# Mutating a minibinder against a YdcH family protein

The target is a YdcH family protein from Roseobacteraceae.

Target sequence: MTTMPARLRTGLPSKVAQLRRRRQQLAEQINTELRRPAPCGVALKRLKRQRLRLKDQIAYYSALLANSERSRKPVSAS

Starting minibinder: MNLSSDEKEIRDKLDDIASEIQDIADKEIDILEKMMKEVKGDGELSKLVSELKDIAEKADDVASSTQRKLL

Structure prediction before any mutation:
Amino acid sequence: MTTMPARLRTGLPSKVAQLRRRRQQLAEQINTELRRPAPCGVALKRLKRQRLRLKDQIAYYSALLANSERSRKPVSAS
Amino acid sequence: MNLSSDEKEIRDKLDDIASEIQDIADKEIDILEKMMKEVKGDGELSKLVSELKDIAEKADDVASSTQRKLL
């Protein structure tokens, strides 16, 4: 049975936000390349593949975050 | 590769559409996440914002999956 380290759980919202910002930056780079007089097809494919990879990372960490928040419960003294 | 010009044109158009959907979804998610903070404490508005965000995320998923097959 594998459990997520507590250090990773406390940093998940910041990680997801960081990845979303990087994906938005890639979208801006793709649009900038498309506006060039002679857009480079190889560069566009590379940027689009990077954006897809960030989508996968966002999905992974977002699922971990959702699980962590669903499982988190206040500790009651007994 | 030896794709016909018609097939290449269709794939290019689908790739463009997939990129446009991803770009729109990113912008919508960003706006809806900011609105989620503003509507905190209003259960009905919070639910509506969350439902629209879910739709935008699903659109992003489909567009991304489509583009992965085209690249």
């Amino acid at each position: 049975m594998t459990t997520m380290p507590a250090r990773l759980r406390t940093g998940l919202p910041s990680k997801v936000a960081q990845l979303r910002r990087r994906r938005q930056q890639l979208a801006e780079q793709i649009n900038t390349e498309l506006r060039r007089p002679a857009p480079c097809g190889v560069a566009l494919k590379r940027l689009k593949r990077q954006r897809l990879r960030l989508k996968d990372q966002i999905a992974y960490y977002s699922a971990l975050l959702a699980n962590s928040e669903r499982s988190r419960k206040p500790v009651s003294a007994s | 590769m030896n794709l016909s010009s018609d097939e290449k044109e269709i794939r290019d158009k689908l790739d463009d559409i997939a990129s446009e959907i991803q770009d729109i979804a990113d912008k919508e998610i960003d706006i809806l996440e900011k609105m989620m903070k503003e509507v905190k404490g209003d259960g009905e508005l919070s639910k509506l914002v969350s439902e629209l965000k879910d739709i935008a995320e699903k659109a992003d998923d489909v567009a991304s999956s489509t583009q992965r097959k085209l690249l």

All structures and effects described here are computed predictions, not measurements, and real binding may differ.

## Around the target's R20 and R51

What happens when the binder takes E57D and D60Y together? In its second helix, E57 forms a salt bridge with target R20, while D60 pairs with target R23 and K55 and rests against that lysine. The mutant is predicted to impair binding severely, so the starting design remains the incumbent, the best design so far. No reliable arrangement of the complex emerges. Shortening one acid and replacing the other with an aromatic ring probably disrupts the charge pairing, though neither mutation can be blamed alone.

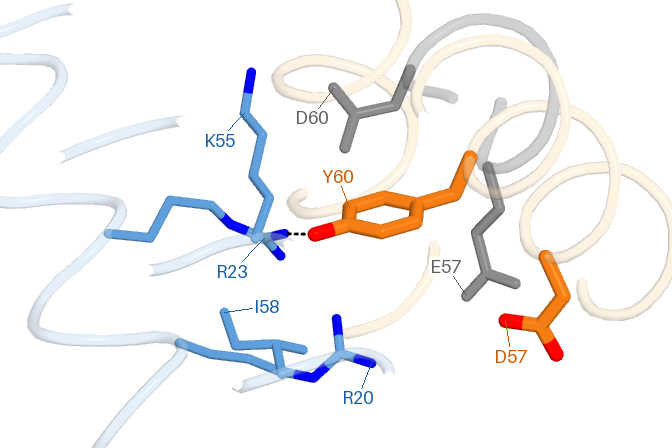
Binder mutations E57D and D60Y beside target R20, R23, K55 and I58, with old side chains in gray, new ones in orange and target residues in blue. Only one of the repeated predictions is pictured each time, with dashes for its possible hydrogen bonds; the text goes by what most predictions agree on, which may be fewer bonds.

How does Q67N fare? Binder Q67, also in helix 2, only grazes target K48, R51 and L52. The predicted effect is strongly negative, and the binder can no longer be placed with confidence. Asparagine offers the same amide with less reach, but such light contacts do not explain so large a loss.

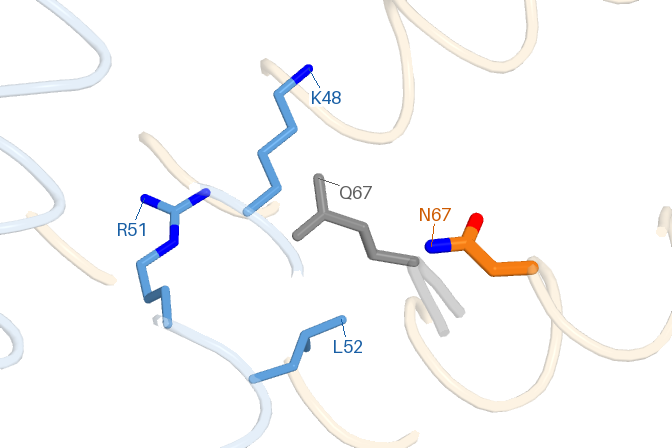
Q67N laid onto the incumbent's pose, near target K48, R51 and L52.

What does I29Q do in helix 1? Binder I29 makes only glancing contact with target R20. Predicted binding is about the same, and the incumbent stays. The glutamine brushes R20 just as lightly, while binder E33 loses its salt bridge to that arginine, suggesting that this bridge contributes little.

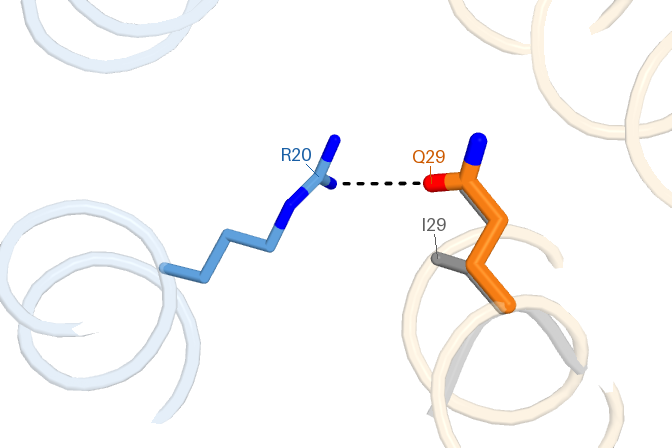
I29Q next to target R20.

What about S19N together with D26G? In helix 1, binder S19 hydrogen bonds to target R51, and binder D26 forms a salt bridge with target R23. The pair is predicted to improve binding, and this mutant becomes the incumbent. N19 hydrogen bonds to both N31 and R51 of the target, whereas G26 makes no lasting contact. Elsewhere, binder Q67 now leans on target K48 and hydrogen bonds to R51, and binder K53 comes close to the similarly charged target R20. The wider hydrogen bond network may outweigh the lost salt bridge, but the two mutations' contributions cannot be separated.

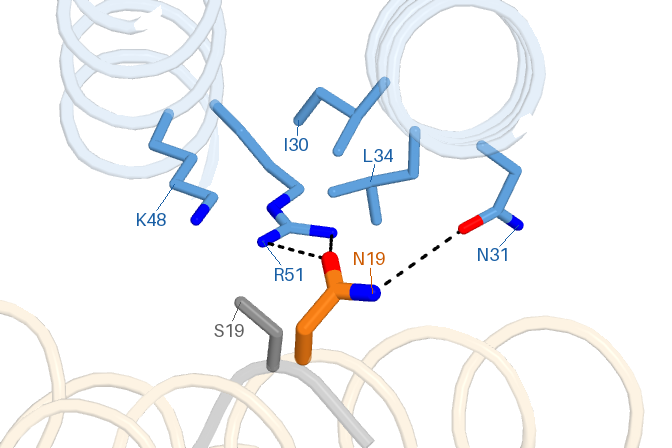
S19N among target I30, N31, L34, K48 and R51.

## Along the binder's first helix

Does D16A change anything? Binder D16 has no persistent contact with the target. The predicted effect is neutral, and the mutation is not kept. Alanine does not engage the target either, so the acid seems dispensable here.

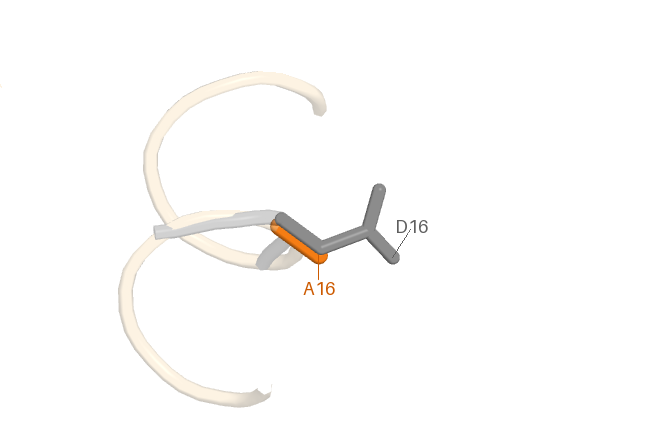
D16A, with no target residue close enough to draw.

What follows from I31T? Binder I31 likewise has no regular partner on the target. The mutation is predicted to destabilize the complex greatly, leaving no trustworthy binding mode. Interface contacts cannot account for this. One possibility is that isoleucine supports the binder's own fold, which the smaller, more polar and less helix-friendly threonine would do poorly.

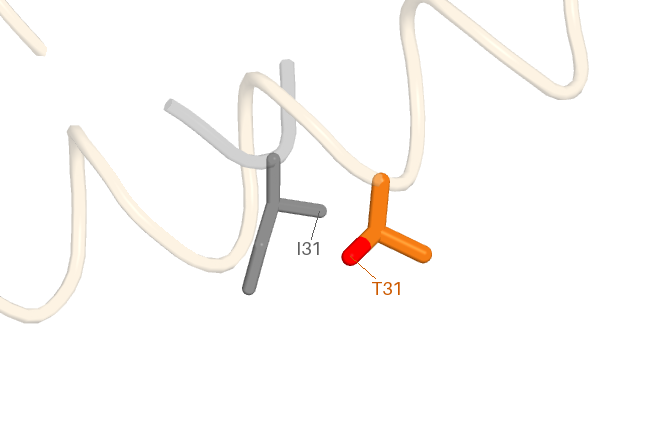
I31T laid onto the incumbent's pose, with no target residue near enough to show.

How does the complex respond to the charge reversal E33R? In the incumbent, binder E33 forms a salt bridge with target R20. Binding is expected to stay much as it is, and E33 is retained. The new arginine lies against R20 despite their like charges, while binder I29 loses its packing there and binder K53 no longer sits close by. These shifts may offset one another, and the E33 bridge again looks expendable.

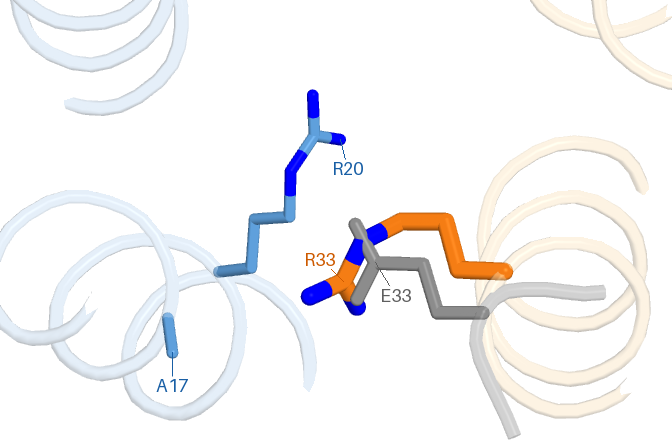
E33R beside target A17 and R20.

What comes of D15W? Binder D15 makes a salt bridge with target K48. This mutant is expected to be a far weaker binder, and its position on the target becomes uncertain. Tryptophan removes the negative charge facing the lysine and adds considerable bulk, and either change could be responsible.

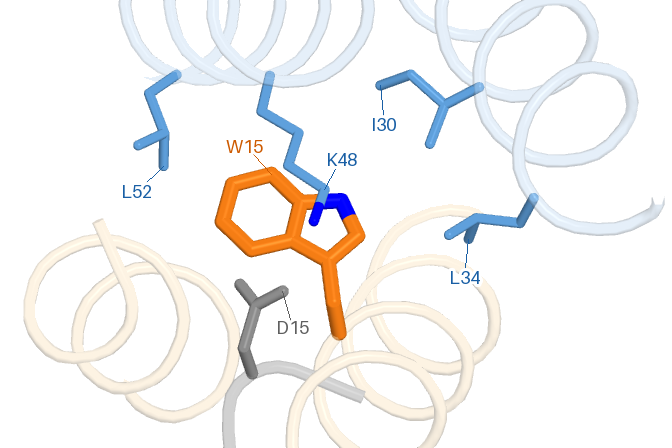
D15W near target I30, L34, K48 and L52.

What does an aromatic ring do in N19F? Binder N19 hydrogen bonds to target N31 and R51. The predicted stability of the complex is essentially unchanged, so asparagine stays. Phenylalanine nestles against target A27, I30, N31, L34 and K48, and binder D16 gains a salt bridge to K48. Meanwhile, the hydrogen bonds from binder Q22 to target R23 and from binder Q67 to target R51 disappear. This partly nonpolar patch seems to accept packing in a roughly even exchange for polar bonds.

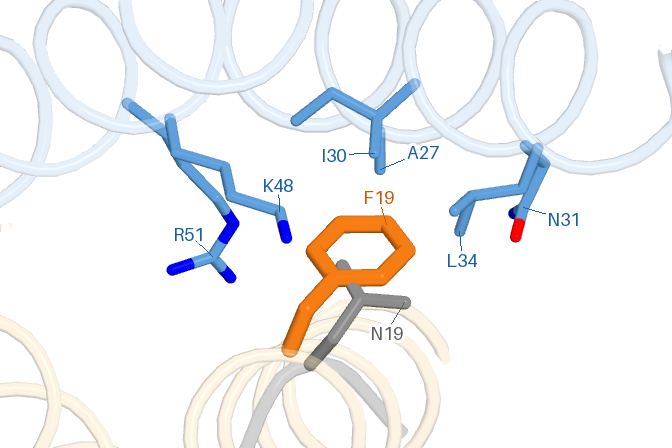
N19F among target A27, I30, N31, L34, K48 and R51.

## The binder's C-terminal stretch and the patch at target N31

What is the effect of D61N? Binder D61, in helix 2, forms a salt bridge with target K55. Predicted binding hardly moves, and the incumbent holds. The amide still reaches K55 through a hydrogen bond, which may be enough with binder D60 also serving that lysine. Elsewhere, binder D23 ends up near another acid, target E28.

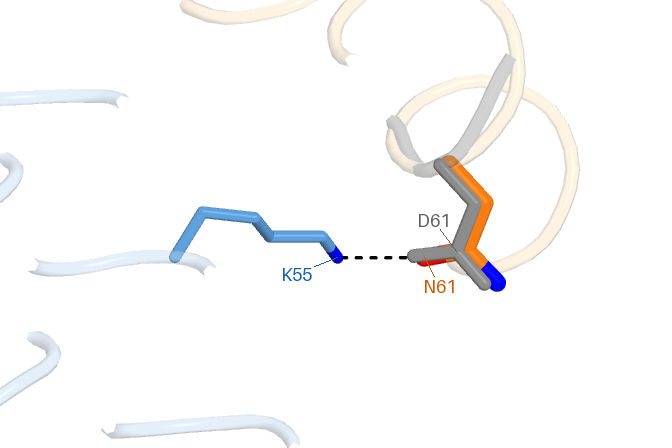
D61N next to target K55.

How do D23H and L71Q behave in combination? Binder D23 hydrogen bonds to target N31. L71, the binder's C-terminal residue, sits against target K48 and R49 and makes a backbone hydrogen bond with R49. The predicted effect is large and negative, with no dependable structure for the complex. A polar glutamine may pack poorly against the hydrocarbon stems of lysine and arginine, but the histidine could also contribute.

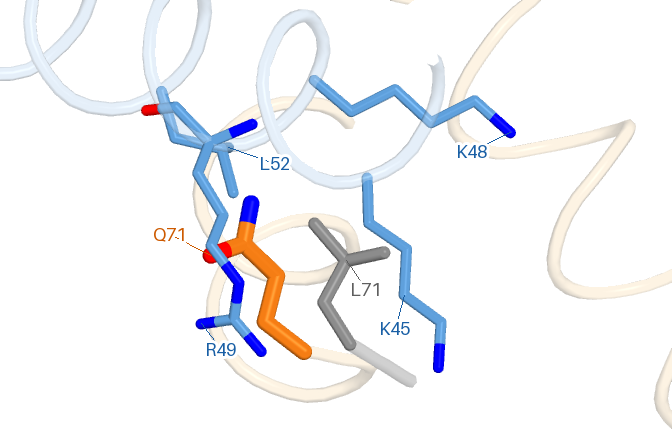
L71Q laid onto the incumbent's pose, beside target K45, K48, R49 and L52.

What happens with R68D? Binder R68 lies across target L52 and forms a salt bridge with target D56. The mutation is predicted to impair binding sharply. The resulting geometry is too uncertain to read contacts from, but a short acid would plausibly cover less of L52 while repelling D56.

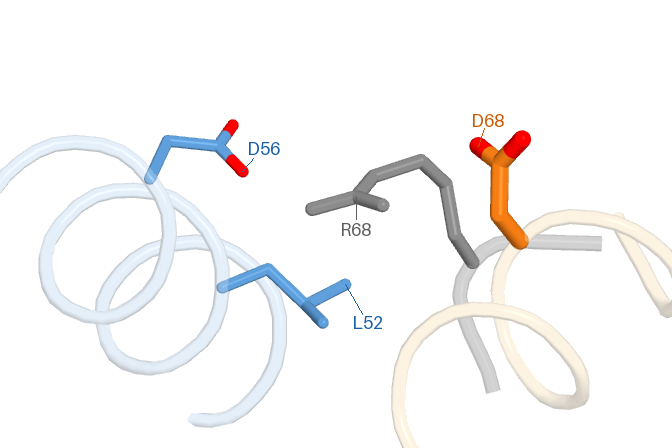
R68D laid onto the incumbent's pose, near target L52 and D56.

What about the pair D23E and L71I? Binder D23 bonds to target N31, and binder L71 engages target K48 and R49. This mutant is expected to bind about as well as the incumbent and is not carried forward. E23 keeps the hydrogen bond to N31. I71 preserves the packing and the backbone bond, and also touches target L52. Both mutations conserve side chain chemistry, which probably explains the tolerance.

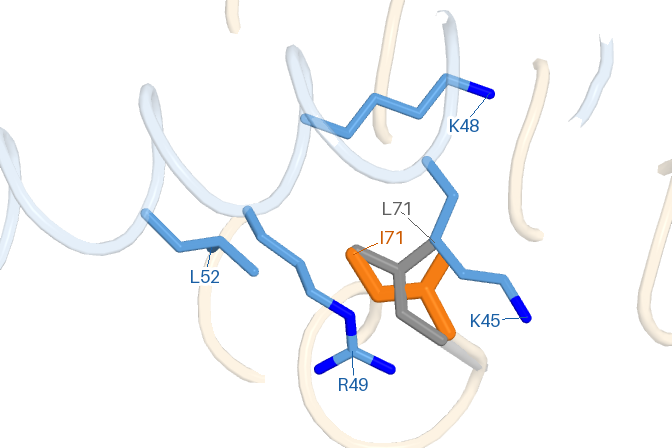
L71I beside target K45, K48, R49 and L52.

How does N19E play out? Binder N19 links target N31 and R51 through hydrogen bonds. The mutation is predicted to destabilize the complex. Glutamate forms a salt bridge with R51 and rests on target I30, but gives up the bond to N31. Serine, asparagine and phenylalanine are all uncharged, and stripping water from an acid beside this partly nonpolar patch may cost more than the new bridge returns.

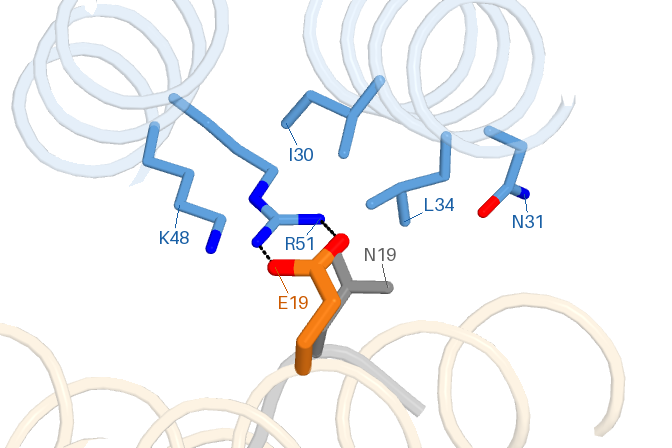
N19E among target I30, N31, L34, K48 and R51.

What does L71A do on its own? Binder L71 is tucked against target K48 and R49, with a backbone hydrogen bond to the latter. The mutant is expected to be a much weaker binder, and it settles into no convincing position. Since isoleucine is tolerated here and alanine keeps the same backbone, the loss of nonpolar bulk is the likely cause.

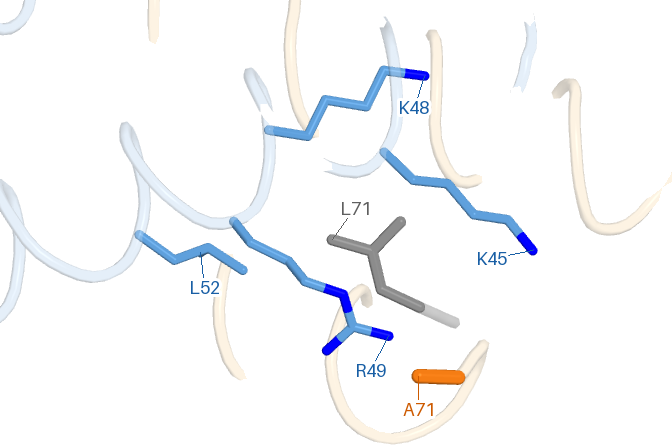
L71A laid onto the incumbent's pose, near target K45, K48, R49 and L52.

How does R68E compare with the incumbent? Binder R68 combines packing against target L52 with a salt bridge to target D56. The predicted effect is negative, though less severe than that of R68D. Glutamate still touches L52, but the bridge is gone, as is the backbone hydrogen bond between binder L71 and target R49. Being longer than aspartate may let it save some packing, even though its charge is equally unsuited to D56.

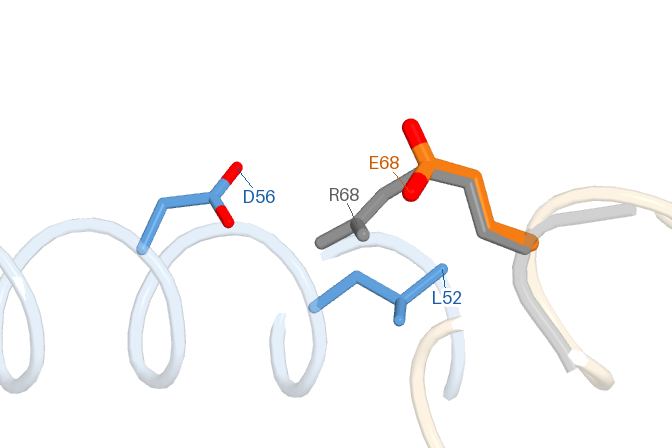
R68E beside target L52 and D56.

## The two ends of the interface

What is the result of D30I? Binder D30, in helix 1, makes no sustained contact with the target. The mutation is predicted to stabilize the complex, and it joins S19N and D26G in a new incumbent. The isoleucine presses against target R20 and Q24, and binder D23 gains a hydrogen bond to Q24, although binder L71 loses its backbone bond to target R49. A nonpolar side chain probably extends the interface by covering the carbon-rich stems of these polar target residues.

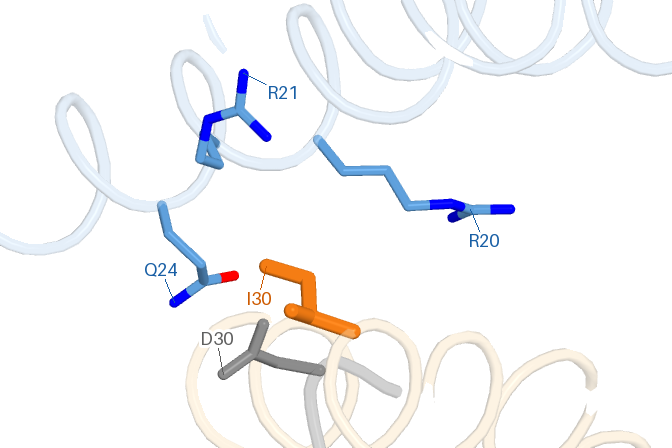
D30I near target R20, R21 and Q24.

Do N2P and I10V make a difference? Binder N2 lies in the N-terminal loop and binder I10 in helix 1, and neither stays in touch with the target. No appreciable change in binding is predicted, and the pair is left behind. The new residues do not engage the target either, and the binder's fold presumably accommodates both.

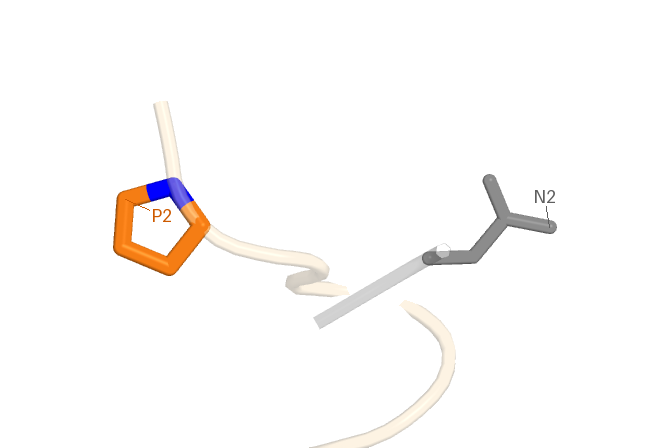
N2P with the earlier binder laid onto the new pose, and no target residue close enough to draw.

What does a nonpolar side chain do in R68L? Binder R68 still rests on target L52 and pairs with target D56. The mutation is predicted to impair binding greatly, and no well-defined complex results. Leucine might suit L52 but cannot pair with D56. Taken with the two acids, this suggests that the site favors arginine's combination of reach and positive charge.

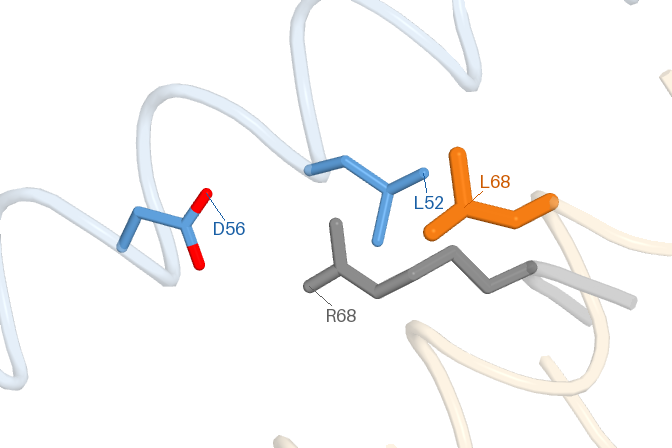
R68L next to target L52 and D56.

## The interface as a whole

The best design overall carries S19N, D26G and D30I. It is expected to be a far stronger binder than the starting design, and its interface is predicted with confidence.

Final sequence: MNLSSDEKEIRDKLDDIANEIQDIAGKEIIILEKMMKEVKGDGELSKLVSELKDIAEKADDVASSTQRKLL

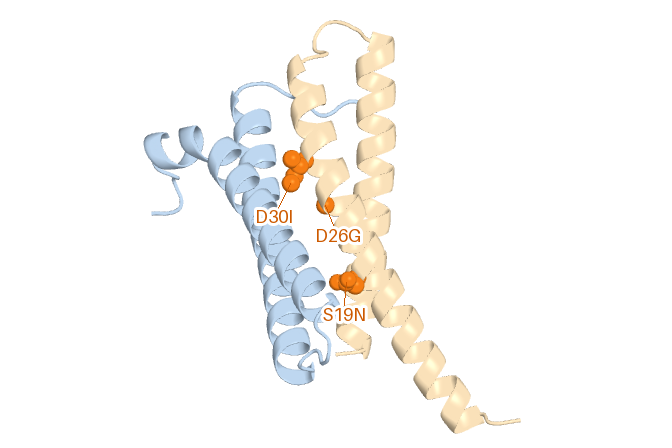
The whole final complex, with the target in pale blue, the binder in pale orange and side chains that differ from the start as orange spheres.

This target presents a helical surface rich in arginine and lysine, and the predictions favor meeting it with well-placed acids: binder D15 at target K48, and binder E57 and D60, tested only together, at target R20, R23 and K55. Not every salt bridge matters equally, since binder E33 and D61 can each lose their negative charge with little predicted effect. Opposite target L52 and D56, the preference switches to a long, positive side chain, binder R68.

The predictions also favor nonpolar bulk against the stems of the target's long side chains, with isoleucine at binder position 30 and leucine or isoleucine at 71. Binder position 19 suits an uncharged residue, either asparagine for hydrogen bonds or phenylalanine for packing, and position 67 prefers glutamine to the shorter asparagine.

On the binder, the predictions argue against acids at 19 or 68, leucine at 68, tryptophan at 15 and alanine at 71, as well as the pairs E57D with D60Y and D23H with L71Q. They also favor keeping binder I31, which has no steady target contact but may hold the binding helices in shape.